The target is an ArsR-type helix-turn-helix protein from Gammaproteobacteria, possibly represented here by a single domain. The binding site spans its β-strands, the loops beside them and part of a helix, and the binder is a nanobody (VHH) of 122 residues. All structures and binding effects described here are computed rather than measured, and may be mistaken.

Target sequence: MDSIESAKVLKELGHPERLRVFQELSDVGLEGITVGELRDRLKLNGSTLSNYLSNLVAVNLVVQVREGKSIRCTANYDTFDAAFDYIRRNCGKCPATY

Starting nanobody: QVQLVESGGGLVQPGGSLRLSCAASGFFIKDYLVGWYRQAPGKQRELVARFFESSGGNYADSVKGRFTISGDNAKNTVYLQMNSLKPEDTAVYYCNAEEVITGDDPGGDDYWGQGTQVTVSS

Modelled complex:
């Protein structure tokens, strides 16, 4: 992952509600969760959640598959880890208690 | 013809290693969310690793640090490297591919392989 790709990932996670969406998907884990269930858990309206998911999908933080009439979402931890590792390499001199 | 073919299973001693392959025909595996599942006798099928477009992947707690999923788009194949194998890893391993939804592709395809036996026994 290069610096341009990492910056795009970090930009999308830099929004509080999109961060909430990604964190919920991460907490659900390997199985993933449907858009409908995710909406209910986060208490978001459908269009708002759809916009947030579209942004996260565009940077490959979320992967979506069709499951009957539903769409199942999973977090892409590899994308997250790669962007986090980019920050860590550039913050090797940051104070541990920052 | 559209298919997934698993290979690389076999009998191995505890602590040993195996590498499973999931080769796709009739579609491009890169457009799919790939899952490795396993089913031991008398148990439900369980997801152990999931992979999309990267070498990283997501893993069940029971296999973290021991199993690694990776892909080779040129060979249209996804691999599961299994290290430090334990008797409880004994199962039939299945590869699954679910088509990813993109802007122009509505998804919906879901393919399974026939399975490959992994047996960990002394």
């Amino acid at each position: 992952m290069d610096s341009i790709e990492s910056a795009k990932v970090l930009k999308e996670l830099g929004h509080p509600e999109r961060l909430r969406v990604f964190q919920e998907l991460s907490d659900v884990g390997l199985e993933g969760i449907t858009v409908g269930e995710l909406r209910d858990r986060l208490k978001l309206n459908g269009s708002t959640l759809s916009n947030y998911l579209s942004n996260l999908v565009a940077v490959n933080l979320v992967v979506q598959v069709r499951e009957g009439k539903s769409i199942r979402c999973t977090a892409n931890y590899d994308t997250f880890d790669a962007a986090f590792d980019y920050i860590r390499r550039n913050c090797g001199k940051c104070p541990a208690t920052y | 013809q559209v298919q997934l073919v698993e290979s690389g299973g076999g009998l191995v001693q505890p602590g040993g290693s195996l590498r499973l392959s999931c080769a796709a025909s009739g579609f491009f595996i890169k457009d799919y969310l790939v899952g490795w599942y396993r089913q031991a006798p008398g148990k439900q099928r369980e997801l152990v690793a999931r992979f999309f477009e990267s070498s990283g992947g997501n893993y069940a707690d029971s296999v973290k640090g021991r199993f690694t999923i990776s892909g080779d788009n040129a060979k249209n194949t996804v691999y599961l490297q299994m290290n430090s194998l334990k008797p409880e890893d004994t199962a039939v391993y299945y590869c699954n591919a679910e088509e990813v939804i993109t802007g122009d592709d509505p998804g919906g395809d879901d393919y399974w392989g026939q399975g490959t036996q992994v047996t960990v026994s002394s």

Residues are numbered sequentially along each chain, not by an antibody scheme. In the starting model, the nanobody's CDR3 and L33 of CDR1 lie against the target's strands, around V63 to R66. Framework residue L47 and R50 of CDR2 meet the target loop at L30 and E31, while the rest of CDR2 reaches target N60, V63, Y77 and D78. Every mutation below is in the nanobody, and each design is built on the running best, initially this starting sequence.

The first design is G56S, at a CDR2 glycine whose backbone hydrogen-bonds to target D78. The mutation is expected to leave the strength of the complex about unchanged. Serine also hydrogen-bonds to D78, so one polar contact probably just replaces another.

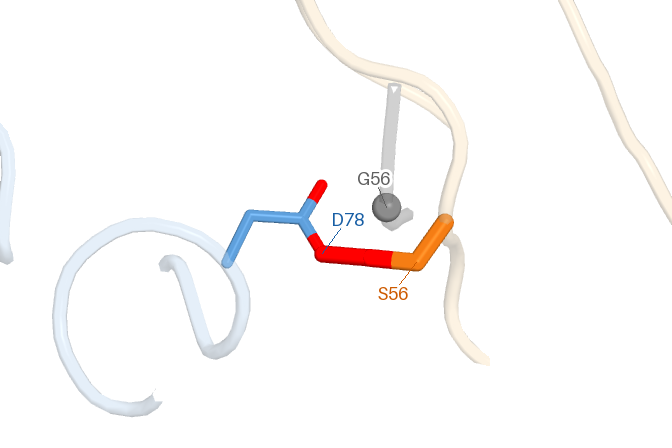
G56S beside target D78, with the old residue in gray, the new side chain in orange and the target in blue. Each close-up shows one of several predicted models, with close polar atoms joined by dashes; a bond that most other predictions lack is treated as absent in the text.

S54K+G56K changes the same glycine along with S54, which has no steady contact with the target. If tested, it should come out level with the running best. K56 keeps the backbone bond, packs against D78 and forms a salt bridge with target D81, while K54 only grazes D78. The cost of desolvating these charges, and L47's lost contact with target E31, may cancel any benefit.

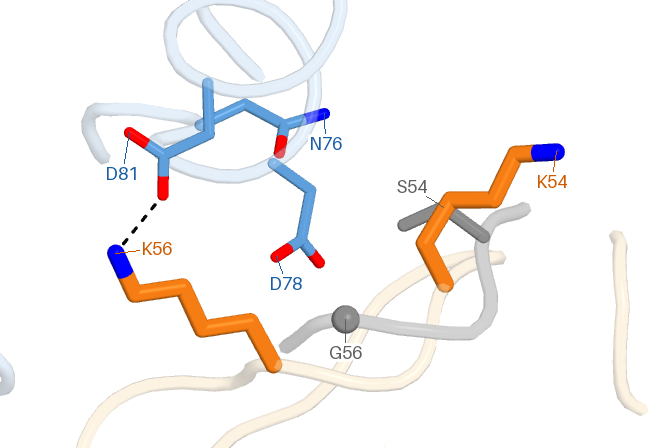
S54K+G56K near target N76, D78 and D81.

I101A+P106D alters CDR3. I101 pairs backbone to backbone with target Q64 and packs against Q64, V65, R66 and I71, and the backbone of P106 hydrogen-bonds to R66. Against the running best, predicted binding is far weaker, and no reliable binding mode emerges. Alanine removes most of a well-packed side chain and aspartate removes proline's restraint on the loop; either could be responsible.

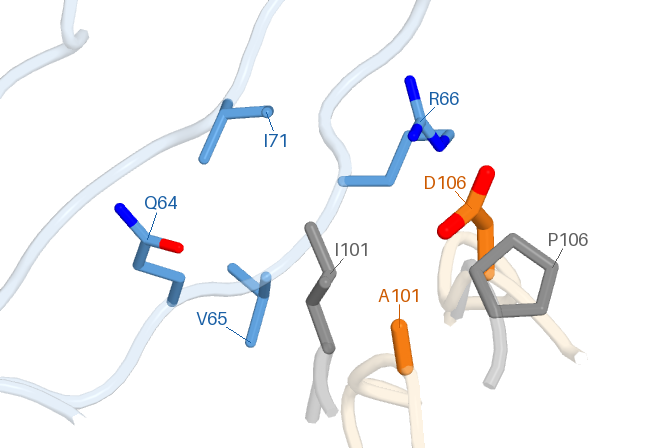
I101A+P106D overlaid on the earlier pose, with target Q64, V65, R66 and I71.

F52I+G57N+I101R changes that isoleucine together with F52, which rests on target N60 and V63, and G57, which brushes D78. These mutations are expected to weaken the complex greatly, and the nanobody can no longer be placed with confidence. An arginine beside target R66 and I71 plausibly brings both repulsion and poorer packing, although its effect is not isolated.

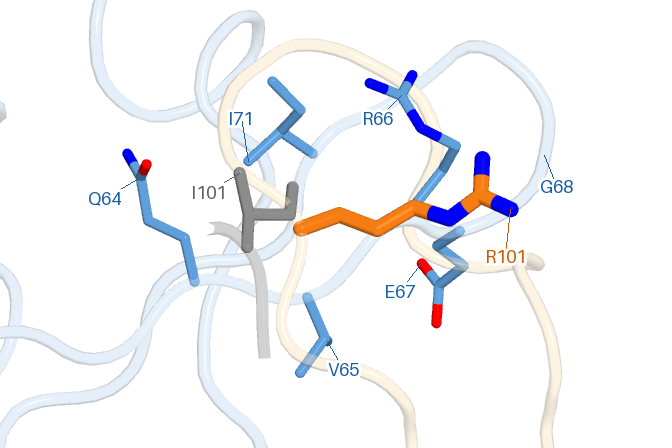
I101R overlaid on the earlier pose, with target Q64 to G68 and I71.

G57A+G107H replaces glycines in CDR2 and CDR3 that lie just within reach of target D78 and R66, respectively. If tested, it should fall far behind the running best. The modelled complex is uncertain, and such marginal contacts do not explain why. One of the loops may depend on glycine's backbone freedom.

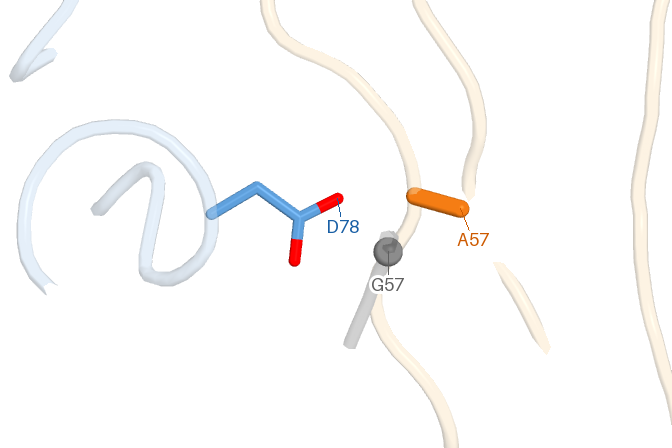
G57A beside target D78.

G57D+Y59K+P106I changes G57 near target D78, Y59 at the edge of target L30, and P106, whose backbone bonds to R66. Predicted binding is much weaker than for the running best, with no dependable pose. Aspartate might be repelled by D78, or CDR3 might lose its shape without proline, but the causes cannot be separated.

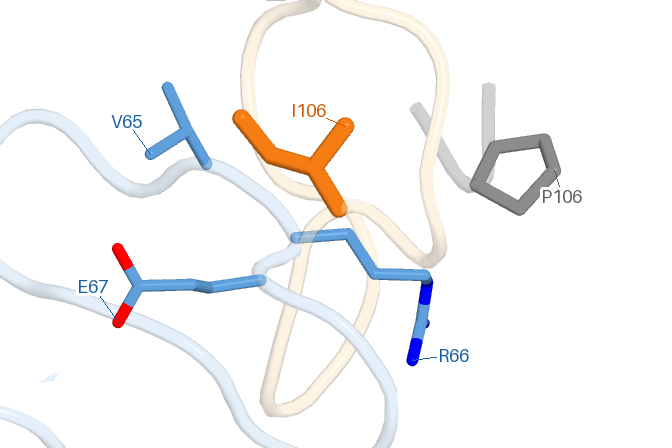
P106I overlaid on the earlier pose, with target V65, R66 and E67.

F52D+G56S+N58Y is confined to CDR2, where F52 contacts target N60 and V63, G56 bonds to D78, and N58 lies against Y77. A much weaker complex is expected, and the model settles on no convincing arrangement. Since G56S alone is neutral, suspicion falls on the charge placed against nonpolar V63 or the bulky ring at position 58.

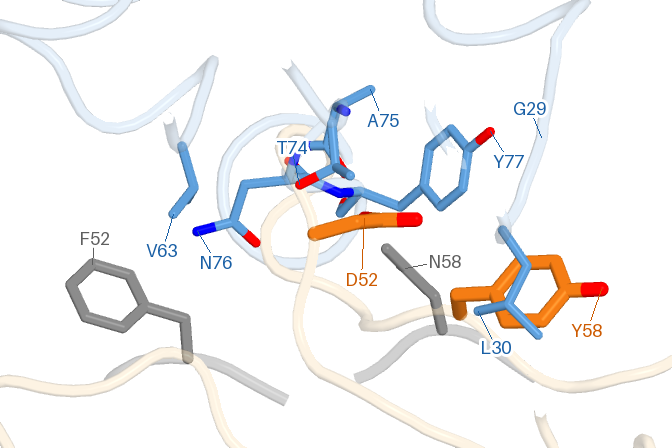
F52D and N58Y overlaid on the earlier pose, with target L30, V63 and T74 to Y77.

D105H changes a CDR3 residue that makes no lasting contact with the target. If tested, it should come out ahead, and it becomes the running best. Histidine makes no steady contact either, so the interface does not explain the gain. Removing a negative charge from this acidic loop may influence its conformation.

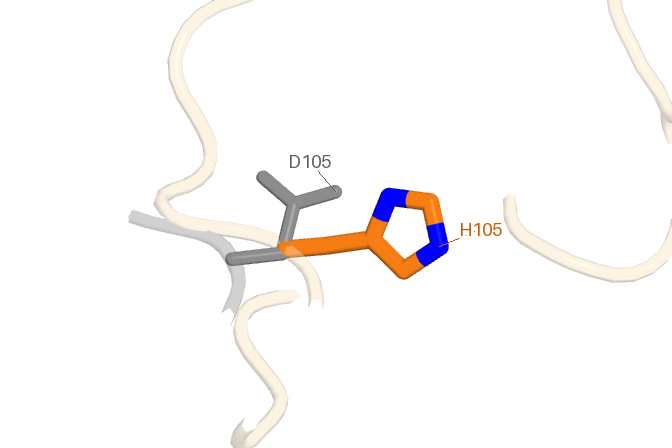
D105H, with no target residue close enough to be drawn.

G57R, made with H105 in place, revisits the glycine that skims target D78. Its predicted binding is about equivalent to that of the running best, so it is not retained. R57 forms a salt bridge and a backbone hydrogen bond with D78, but nanobody E53 loses its bond to target N60, which may offset them. Position 57 therefore does not appear to require glycine.

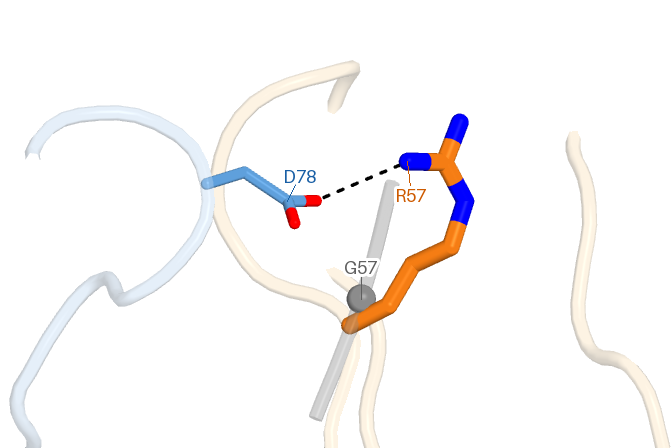
G57R beside target D78.

R50K shortens a CDR2 side chain that hydrogen-bonds to the backbone of target L30 and E31, packs against L30 and sits near the like charge of R72. The complex is expected to be about as strong as before. Lysine retains the packing and the bond to L30, though the bond to E31 and the E53 bond to N60 disappear. A long, positively charged hydrogen-bond donor seems sufficient here.

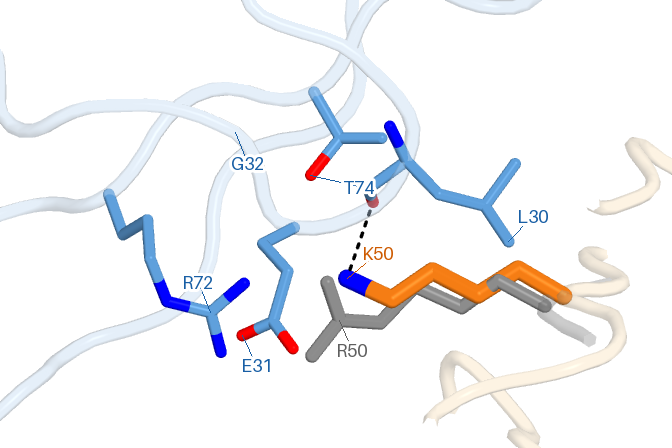
R50K with target L30, E31, G32, R72 and T74.

E98Q+V100L changes the CDR3 residues facing the strands: E98 packs against target V65 and forms a salt bridge with R72, and V100 rests on V63. If tested, it should come out behind the running best. Q98 keeps V65 and hydrogen-bonds to target E67 but cannot form the salt bridge, and L100 makes only glancing contact with V63 to V65. R50 also stops packing against L30, and E53 releases N60. The lost charge pair is a plausible cause, though unproven.

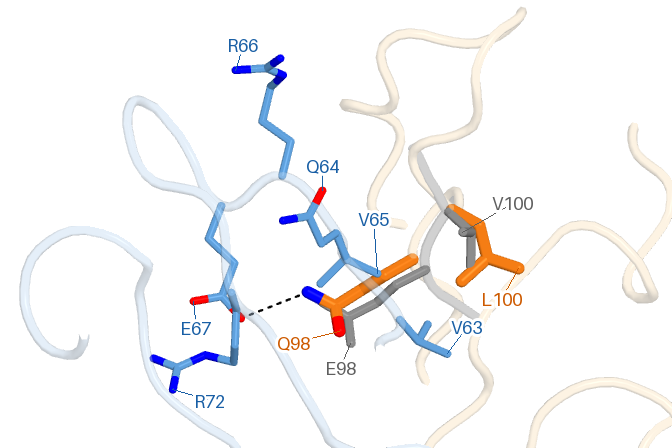
E98Q+V100L with target V63 to E67 and R72.

E98D+E99Y changes the same partner of target R72 and its neighbor E99, which lightly touches Q64 and V65. Relative to the running best, computed binding is far weaker and the pose is unresolved. Aspartate keeps the charge but may be too short to reach R72 while covering V65; alternatively, tyrosine may disturb the loop.

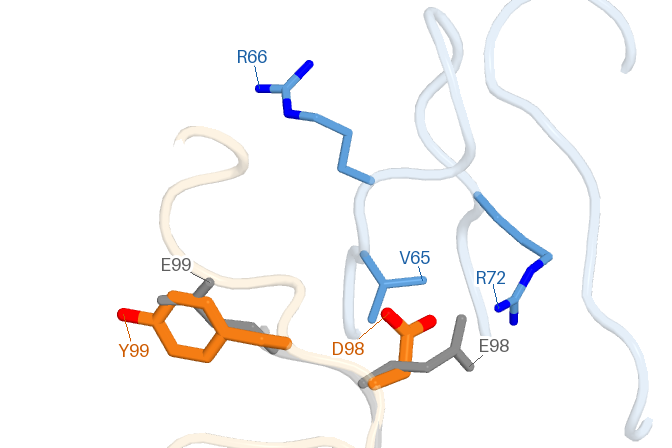
E98D+E99Y overlaid on the earlier pose, with target V65, R66 and R72.

R50W+V100L replaces the arginine that bonds to the target's L30 and E31 backbone and the valine on V63. It is expected to weaken the complex severely, leaving no trustworthy pose. Tryptophan is the likelier cause, because L100 has already appeared in an intact complex and a rigid ring cannot readily reproduce the bonds of arginine or lysine.

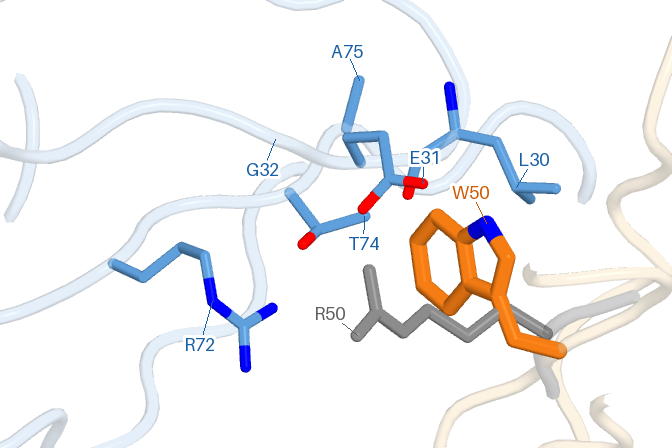
R50W overlaid on the earlier pose, with target L30 to G32, R72, T74 and A75.

F52T+I101L changes the phenylalanine on target V63 and the isoleucine lying along Q64 to R66 and I71. If tested, it should trail the running best by a wide margin. The model finds no credible placement. Threonine offers much less nonpolar surface, and leucine lacks the β-branching that favors strand pairing, so either may contribute.

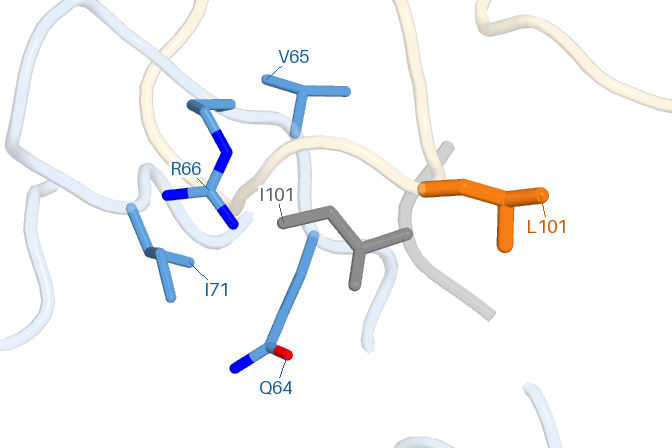
I101L overlaid on the earlier pose, with target Q64, V65, R66 and I71.

F28T+N58L pairs a CDR1 position lacking steady target contact with N58, which in the running best only skirts target L30, T74, A75 and Y77. Predicted binding is stronger, and both mutations are carried forward. L58 packs against target G29, L30 and Y77, while T28 stays out of contact. F52 shifts from V63 to target N76, Y77 and D78, and E53 loses its bond to N60. Leucine filling a largely nonpolar patch is the likeliest explanation, though it is never examined alone.

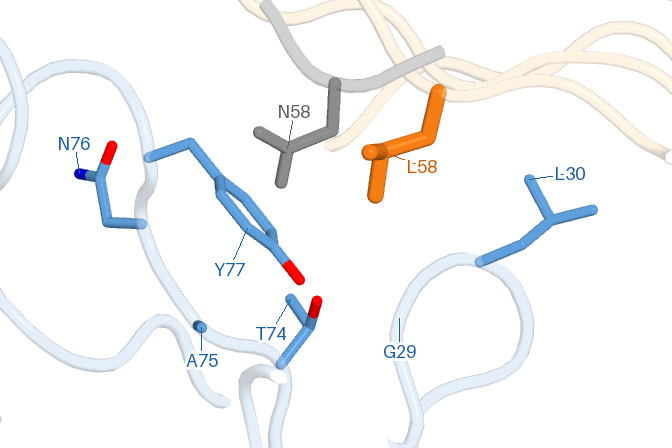
N58L with target G29, L30 and T74 to Y77.

G56T+Y59F+V100L changes G56, now without a steady target contact, Y59 at the margin of target L30, and V100 on V63. It is expected to strengthen the complex and becomes the running best. T56 packs against target D78 and hydrogen-bonds to it through both backbone and side chain, while F59 and L100 keep their predecessors' contacts. R50 regains its bond to E31, F52 returns to V63 from Y77 and D78, and E53 gives up a backbone bond to D78. Threonine may help by combining a hydroxyl with a packing methyl group, but the credit cannot be divided. L100 is evidently tolerated, which points toward its partners in the earlier losses.

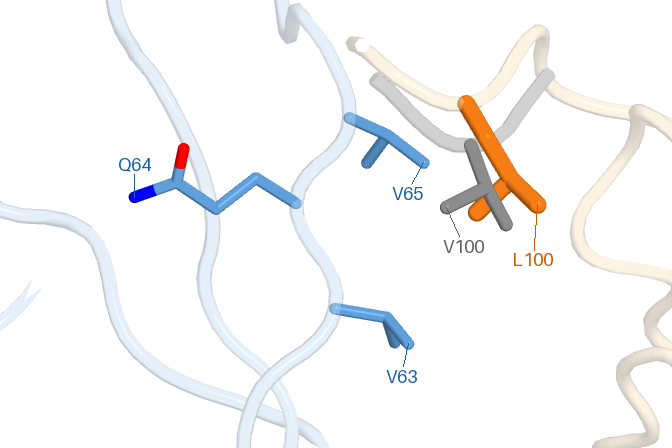
V100L with target V63, Q64 and V65.

P106D+G107N+D109Y alters CDR3, where P106 bonds through its backbone to target R66, G107 grazes R66, and D109 has no steady contact. If tested, it should come out far behind the running best. D106 trades the backbone bond for a salt bridge with R66, N107 and Y109 make no lasting contact, and L47 loses target E31. The new charge pair probably cannot compensate for a loop deprived of its proline and glycine.

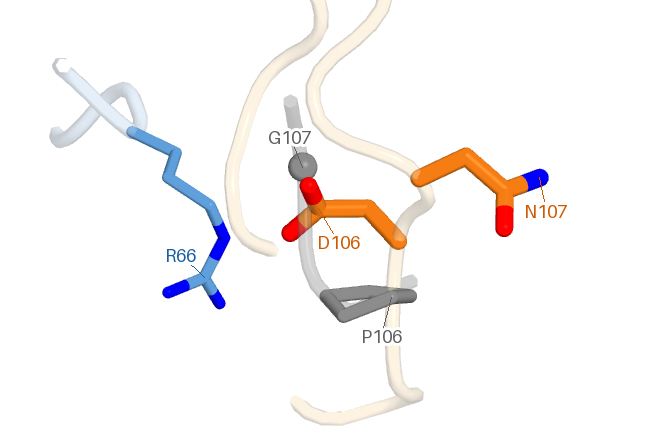
P106D and G107N beside target R66.

The best design overall is thus F28T+G56T+N58L+Y59F+V100L+D105H. It is predicted to bind far better than the starting nanobody, with a confidently modelled interface.

Final nanobody: QVQLVESGGGLVQPGGSLRLSCAASGFTIKDYLVGWYRQAPGKQRELVARFFESSTGLFADSVKGRFTISGDNAKNTVYLQMNSLKPEDTAVYYCNAEELITGDHPGGDDYWGQGTQVTVSS

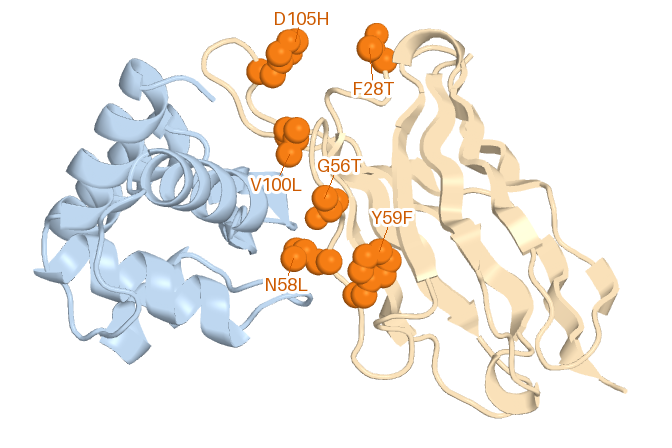
The whole final complex, with the target in pale blue, the nanobody in pale orange and the side chains that differ from the start as orange spheres.

The predictions favor a binder that covers the target's strands with nonpolar side chains and holds their edge through the backbone. In this nanobody, I101 pairs with target Q64 and packs along to I71, P106 bonds to R66, F52 and valine or leucine at 100 cover V63, and L33 covers V65. Glutamate at 98 supplies the charge and reach for target R72. At the target's L30 loop, the favored arrangement is L47 beside arginine or lysine at 50, with leucine at 58 bridging to Y77. Target D78 suits a small hydrogen-bonding residue at 56, with threonine in the best design.

The predictions argue against replacing F52, E98, I101, P106 or G107, and against large aromatic residues at 50 or 58, although all of this evidence comes from combined mutations. Added salt bridges to target D78, D81 or R66 bring no predicted gain. The favored designs instead preserve the existing strand contacts and add close packing at the edge of the site.